The target is the NIPSNAP domain-containing protein from Aeoliella mucimassa.

Target sequence: MGVESGEGYLSAFLLLRVHHDEPCFASIDSQLLLAFAGMPKLQLPKQPSGVLELRTYHSHSESKARRKIEMFNDGEITVFQKSGFDTVLFGESLYGPGLPHLTYLLAADDMESNKANWNTFINHPEWKAMKDLPKYADTVTNIEKVYLAPTAFSEV

Starting minibinder sequence: MAIILGSDIDDDDGNVNSRLFIFGPGGSLVFILNINFAKNATPEQKIKVYEEAIKELEEMIKEAKSPIDKMALKAAIKQLEEMIKELKQ

Folding the sequences together gives this model.
């Protein structure tokens, strides 16, 4: 039911690896995410959408990672939604290098809208009320982000 | 199940050309596959990487327990096969 429901997926996905530190012409990486309780199903972005932003947060320990996920579930996801983002997915990574980490995907009409949404987010009263709560201190050690142009969306 | 495809729009270093495949097979699990190429990668080198990714996805299908998951992995393979087809033209 809880984590056990994904055990077959974990076995299948452990075959992929990241070789980023090797001198090579390509690398392949993969993540299997368990969606956060606050948004348990992936949602396609609205159309039109001109930019996707993929973000990965790393934590020093499992307990700090749990605290950051709690922060997302207890209000941060809602602040993203109120700030104008299309929230596509939020999930914790179940395997791979650099654990513990979480990954989420946001969409916006274009880069300008994306920047405006972030400005709304950082100034949002609900964000300001939670961002400095001591229980969430030092939950993120590293942030990776990638901007992508969407090329296809489909439901199957 | 949902599929999202994206290409890297931030190419500041000139060394990476990313293709991102995101699959939501249903329920709370989401699979992300990211393939990064150096800008000097040849079409033949890219084909080999896509073929290796297909082999890994085929192994994942053998272990998948859900028909929906198998369908998502097969869709990913189909997309990689299309990329190979374009490189051979």

Every structure here is computed, and every binding outcome is inferred from those models rather than measured.

In the starting binder's third strand, F31 rests against target F13 and S30, while N36 forms a backbone hydrogen bond with target S27. What does F31W+N36S do?

Prediction: The pair is computed to be favorable, and this design becomes the reference, the one that further mutations are made on and compared with. Binder W31 lies against target Y9 and L32, and S36 keeps the backbone bond. The larger ring may suit this aromatic and aliphatic patch, though neither mutation can be credited alone.

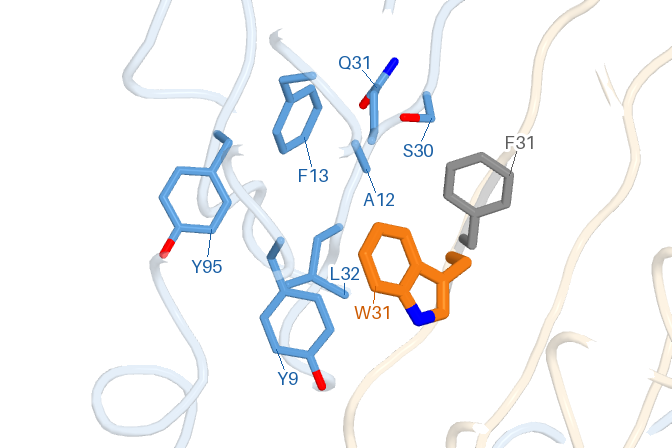
F31W, with the old side chain in gray, the new one in orange, and target residues including Y9, F13, S30 and L32 in blue. These views use one predicted model apiece and draw its polar contacts as dashes; some don't hold up in repeat predictions, and the text doesn't count them.

On the binder's first helix, E56 touches target L15 and E59 has no lasting contact. How does reversing both charges with E56R+E59R turn out?

Prediction: The predicted effect is negative, so both glutamates stay. Binder R56 meets target I28, R59 finds no steady partner, and contacts elsewhere with target P45, L148 and Y9 are lost. Neither arginine gains a salt bridge that might offset those losses.

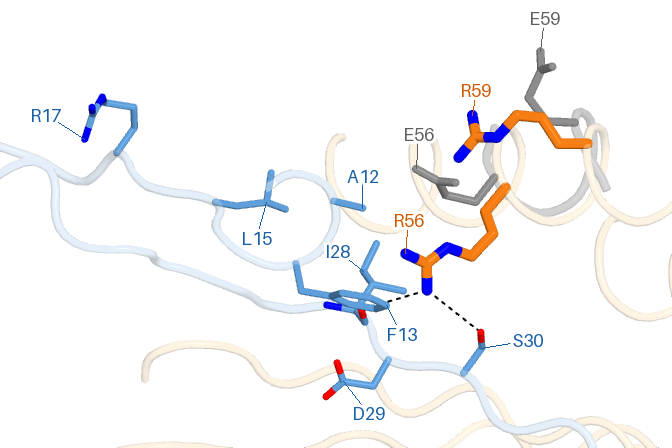
E56R+E59R, shown with target L15, R17, I28 and D29.

Binder W31 sits against target Y9 and L32. What if W31H puts a smaller, more polar ring there?

Prediction: This mutation is predicted to be beneficial and is carried forward. Binder H31 keeps both contacts and adds a hydrogen bond to target Y9. The likely advantage is that histidine can pair with a tyrosine hydroxyl while still offering a flat face for packing.

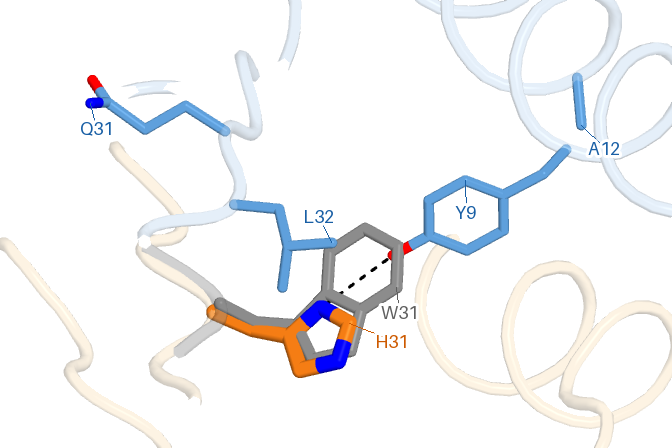
W31H beside target Y9, A12, Q31 and L32.

In the third strand, binder N34 pairs through its backbone with target D29. Valine generally suits strands, so how does N34V fare?

Prediction: It is computed to be unfavorable, and N34 remains. The backbone bond survives, but contacts are redistributed: binder D8 and R19 leave target L148 while binder L20 reaches it. A polar side chain may be a better neighbor for the target's aspartate, although the local contacts do not settle the cause.

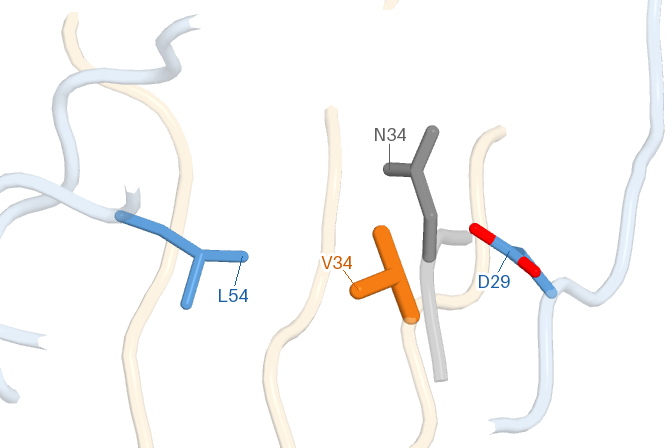
N34V with target D29 and L54.

Binder F23, in the second strand, lies against target L42 and L89, and binder S36 shares a backbone bond with target S27. What follows from F23M+S36D?

Prediction: The combination is predicted to be deleterious and is dropped. Binder M23 touches target K41 and L42 but no longer L89, while D36 preserves the strand pairing. The cost could come from the lost aromatic packing, the added charge, or both.

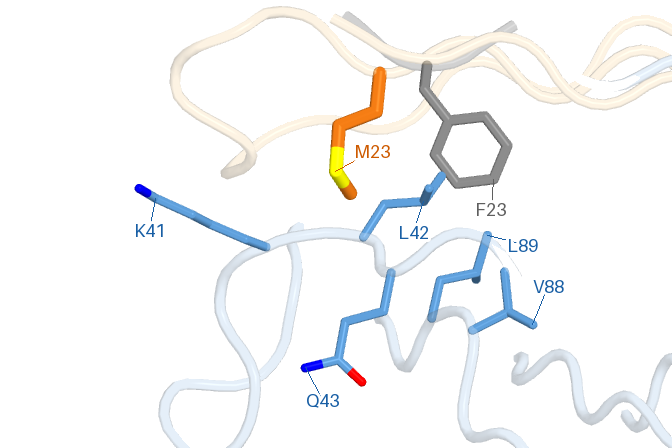
F23M among target K41, L42, V88 and L89.

Binder I35, in the third strand, only grazes target S27, while A75 on the second helix contacts target V156. What is the effect of I35P+A75Y?

Prediction: The predicted effect is strongly negative, and the reference stands. The binder cannot be placed on the target with confidence, so there are no new contacts to interpret. Proline lacks a backbone amide hydrogen and may distort the pairing strand, and tyrosine may crowd a space that alanine fits.

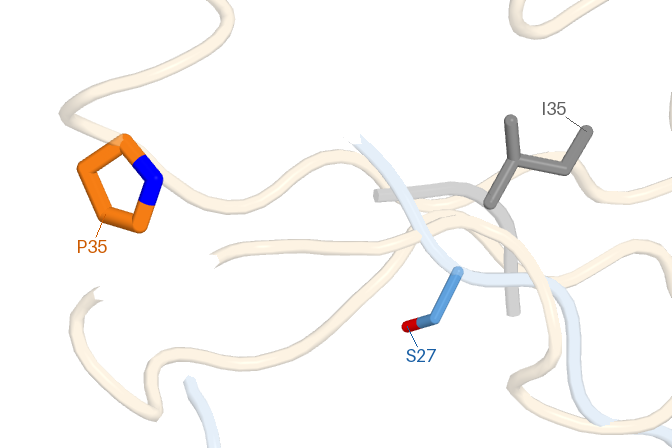
I35P near target S27, with the variant superimposed on the earlier design's pose.

On the first helix, binder A53 brushes target I28, and E63 has no stable partner. How does A53L+E63Q compare with the reference?

Prediction: This design is computed to be unfavorable and is set aside. Binder L53 does settle against target I28, and Q63 just reaches target G8. However, binder D8 loses target V146 and L148, and binder F21 also leaves L148. A local gain may be outweighed by a poorer fit elsewhere.

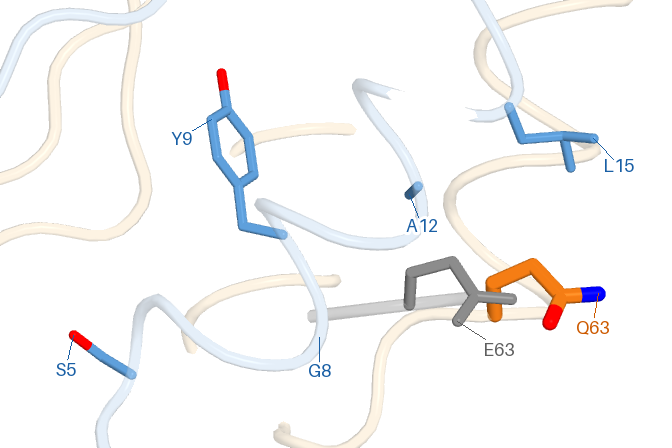
E63Q with target G8, Y9 and A12.

Binder G6, in the first strand, makes only glancing contact with the target stretch from L148 to T151. What happens when G6N gives it a side chain?

Prediction: The mutation is predicted to be deleterious and is not kept. Binder N6 contacts target L148, while binder D8 loses target V146. The amide may be too bulky or too polar for this spot beside a leucine.

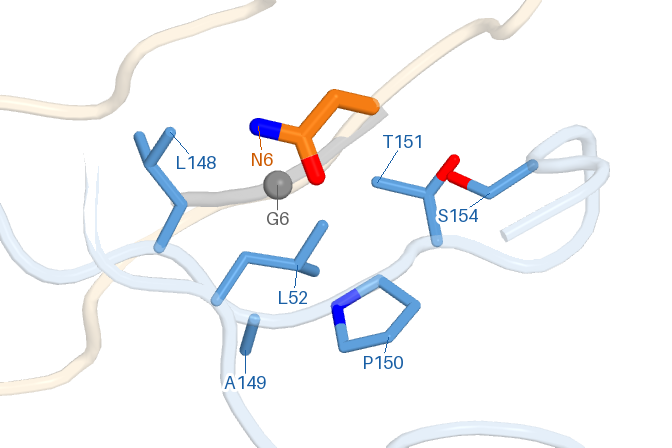
G6N alongside target L52, L148, A149, P150 and T151.

Binder A2, in the first strand, touches target L44, and Q45 on the first helix leans on target F25. What does A2L+Q45A bring?

Prediction: The predicted effect is negative, leaving the reference unchanged. Binder L2 reaches target L42, L44 and E155, and A45 meets target C24. The whole binder shifts, and its D8 and R19 come away from target L148. That repositioning may cost more than the leucine adds, but either mutation could drive it.

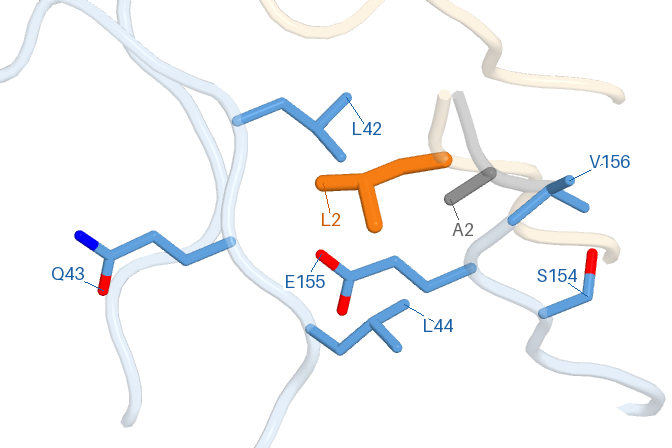
A2L with target L42, L44, E155 and V156.

The backbone of binder L5, in the first strand, hydrogen-bonds to target T151 and A152, while V49 on the first helix contacts target A26. Where does L5I+V49R leave the design?

Prediction: The pair is predicted to be neutral and is not adopted. Binder I5 retains the hydrogen bonds and rests on target A152, and R49 spans target A26 and I28. Backbone pairing plausibly tolerates the similar side chain, and arginine's hydrocarbon stem may stand in for valine.

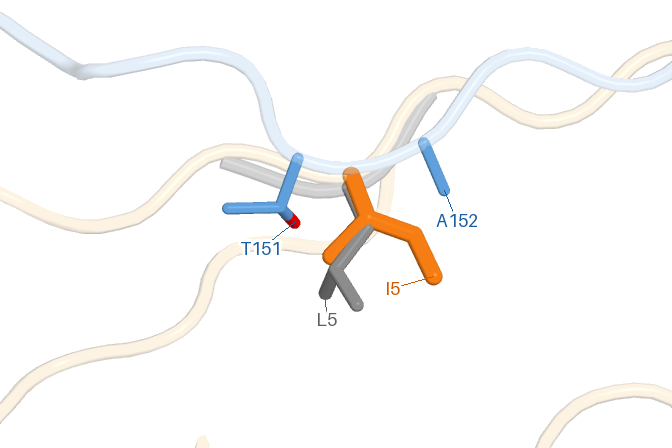
L5I next to target T151 and A152.

Binder G6 still skims target L148 through T151, and K65 sits in a loop without steady target contact. What about G6A+K65N?

Prediction: The predicted effect is positive, making this the new reference. Binder A6 rests against target L148, while N65 remains unengaged. A methyl group may supply nonpolar contact without the bulk or polarity of the asparagine tried at position 6, although a contribution from K65N cannot be excluded.

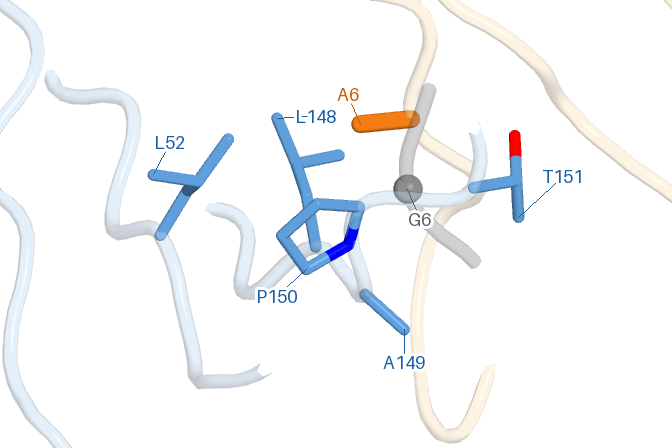
G6A near target L52, L148, A149, P150 and T151.

In the third strand, binder L29 contacts target L32 and L34, and F37 lightly touches target F25 and A26. Binder E56, on the first helix, now lies against target I28. How does L29A+F37M+E56I fare?

Prediction: Together they are computed to be favorable, and all are kept. Binder A29 only grazes target L32 and L33, but M37 settles on target A26, and I56 contacts target L16 and I28. Binder N34 also gains a hydrogen bond to target Q31. Isoleucine plausibly suits its nonpolar neighbors better than glutamate or arginine, though its share is not isolated.

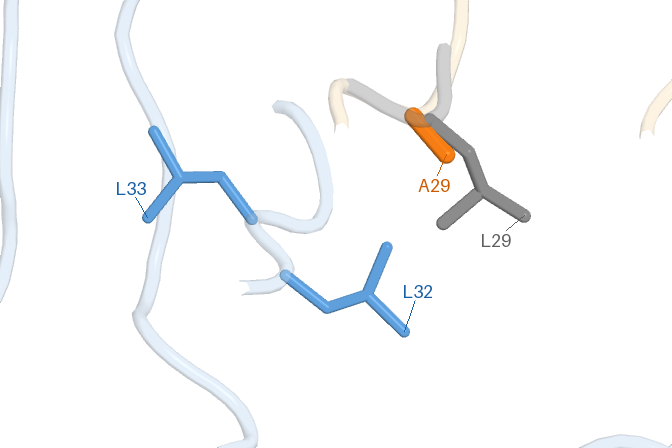
L29A beside target L32 and L33, with the old binder superimposed on the new pose.

Binder M1 begins the first strand, pairing with the backbone of target V156 and resting against that residue. Does M1F change the outcome?

Prediction: It is predicted to be neutral, so methionine stays. Binder F1 makes the same kinds of contact with target V156, which suggests that either hydrophobic side chain serves at this end of the strand.

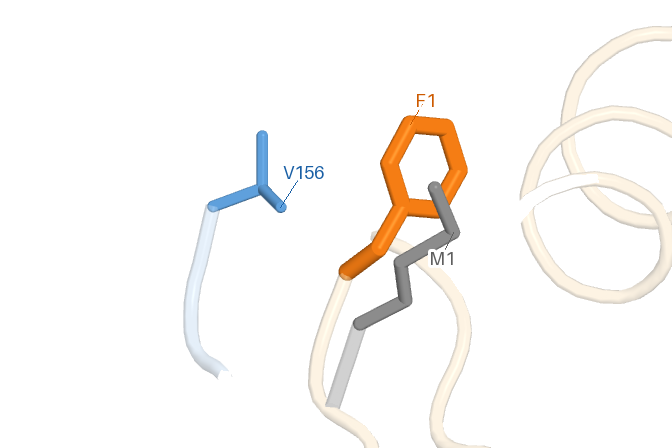
M1F at target V156.

Binder S28, in a loop, shares a backbone bond with target A35. In the third strand, binder A38 both pairs with and leans on target F25. What comes of S28F+A38G?

Prediction: This design is predicted to be beneficial and takes over as the reference. Both backbone bonds persist, although G38 gives up the packing and F28 adds no clear side-chain contact. Farther along, binder T42 hydrogen-bonds to target D21 and binder E44 meets target V18. Glycine's flexibility might let the following loop and helix settle differently, but the mutated residues' own contacts do not explain the gain.

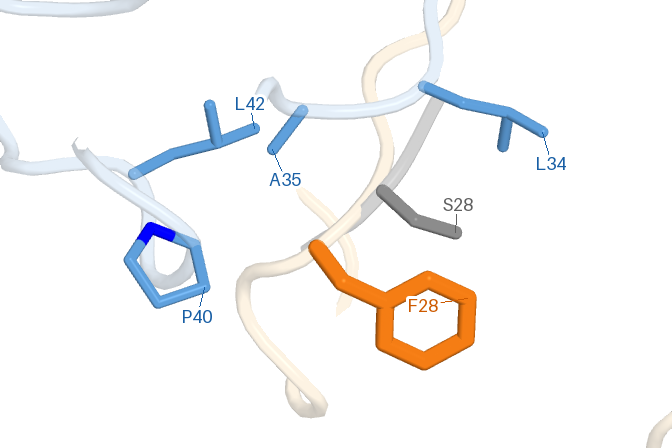
S28F with target L34, A35, P40 and L42.

Binder F23 now nestles among target L42, L44, V88 and L89, and binder M1 still pairs with target V156. What is the result of M1F+F23Q?

Prediction: The predicted effect is neutral, and the reference is retained. Binder F1 behaves as before. Binder Q23 hydrogen-bonds to the backbone of target P40 and L42 and touches target K41 and L42. Since M1F alone makes little difference, these polar bonds appear to compensate for the lost hydrophobic contacts.

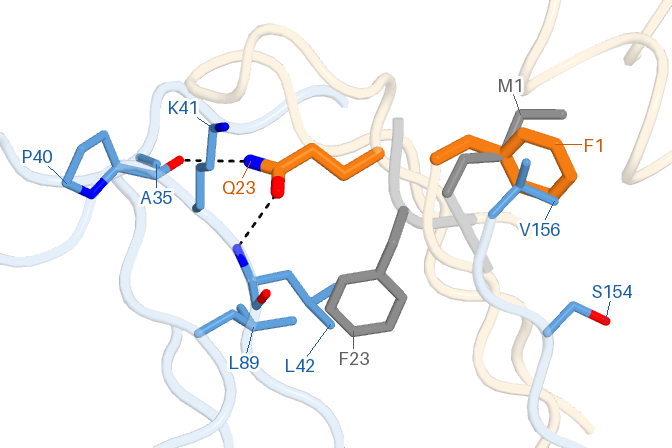
M1F+F23Q, shown with target P40, K41, L42, L89 and V156.

Binder A29 lightly touches target L32, L33, L34 and L42. On the first helix, binder E44 contacts target V18 and sits near the like charge of target D21. How does A29N+E44D turn out?

Prediction: The pair is computed to be unfavorable and is discarded. Binder N29 lies against target L32, while D44 has no steady contact. Placing an amide against leucine may be costly, and the shorter acid apparently cannot reach target V18.

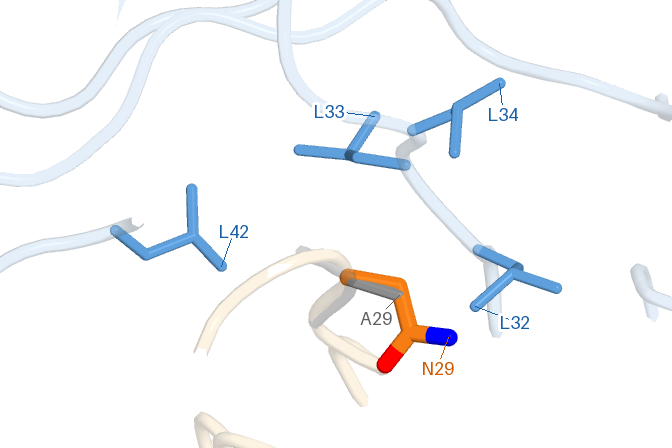
A29N among target L32, L33, L34 and L42.

In the third strand, binder V30 pairs with target L33 and fits against target L33 and L89, while binder N34 pairs with target D29. What does V30Y+N34R do?

Prediction: It is predicted to be strongly deleterious, and neither mutation is kept. The backbone bonds remain, but Y30 trades valine's packing for contact with target L42 and a hydrogen bond to its backbone. Binder R34 gains no salt bridge to target D29. Tyrosine may be too large for the valine site, yet several distant contacts change as they do with N34V, so replacing N34 may also matter.

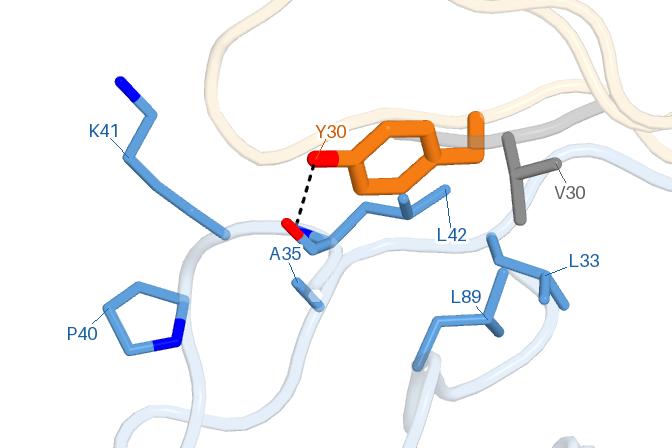
V30Y with target L33, P40, L42 and L89.

The best design overall is the reference reached with S28F+A38G. Relative to the start it carries G6A+S28F+L29A+F31H+N36S+F37M+A38G+E56I+K65N, and it is computed to be far more favorable, with a confidently modelled interface.

Final sequence: MAIILASDIDDDDGNVNSRLFIFGPGGFAVHILNISMGKNATPEQKIKVYEEAIKILEEMIKEANSPIDKMALKAAIKQLEEMIKELKQ

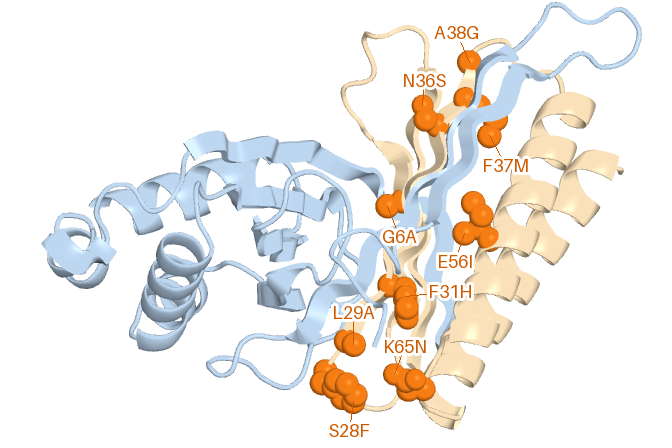
The final complex, with the target in pale blue, the binder in pale orange, and side chains that differ from the start as orange spheres.

The predictions favor a binder that pairs its backbone with two target strands. Binder positions 1, 3, 5, 7 and 9 run along target V156 to Y147, and the even positions from 28 to 38 run along target A35 to F25. Hydrophobic side chains support this frame: binder A2 and I4 meet target F153, F21 covers target L54, L105 and L148, and V30 fits against target L33 and L89. On the first helix, binder V49, A53 and I56 gather around target I28.

Among binder side chains, the clearest predicted preferences are histidine over tryptophan at 31 and asparagine over valine at 34, although the H31 hydrogen bond to target Y9 is not retained in the final model. Combined mutations suggest alanine at 6 and 29, glycine at 38, a nonpolar residue at 56, and enough length at 44 to reach target V18. Position 1 accepts methionine or phenylalanine, and position 23 appears to accept either aromatic packing or glutamine's hydrogen bonds.

The predictions argue against asparagine at binder position 6 and, less certainly because they come in pairs, against proline within the pairing strand, a bulky ring at 30 and arginines at 56 and 59. They favor modest side chains that preserve the whole interface over larger ones that win a local contact while loosening the fit around target V146 and L148.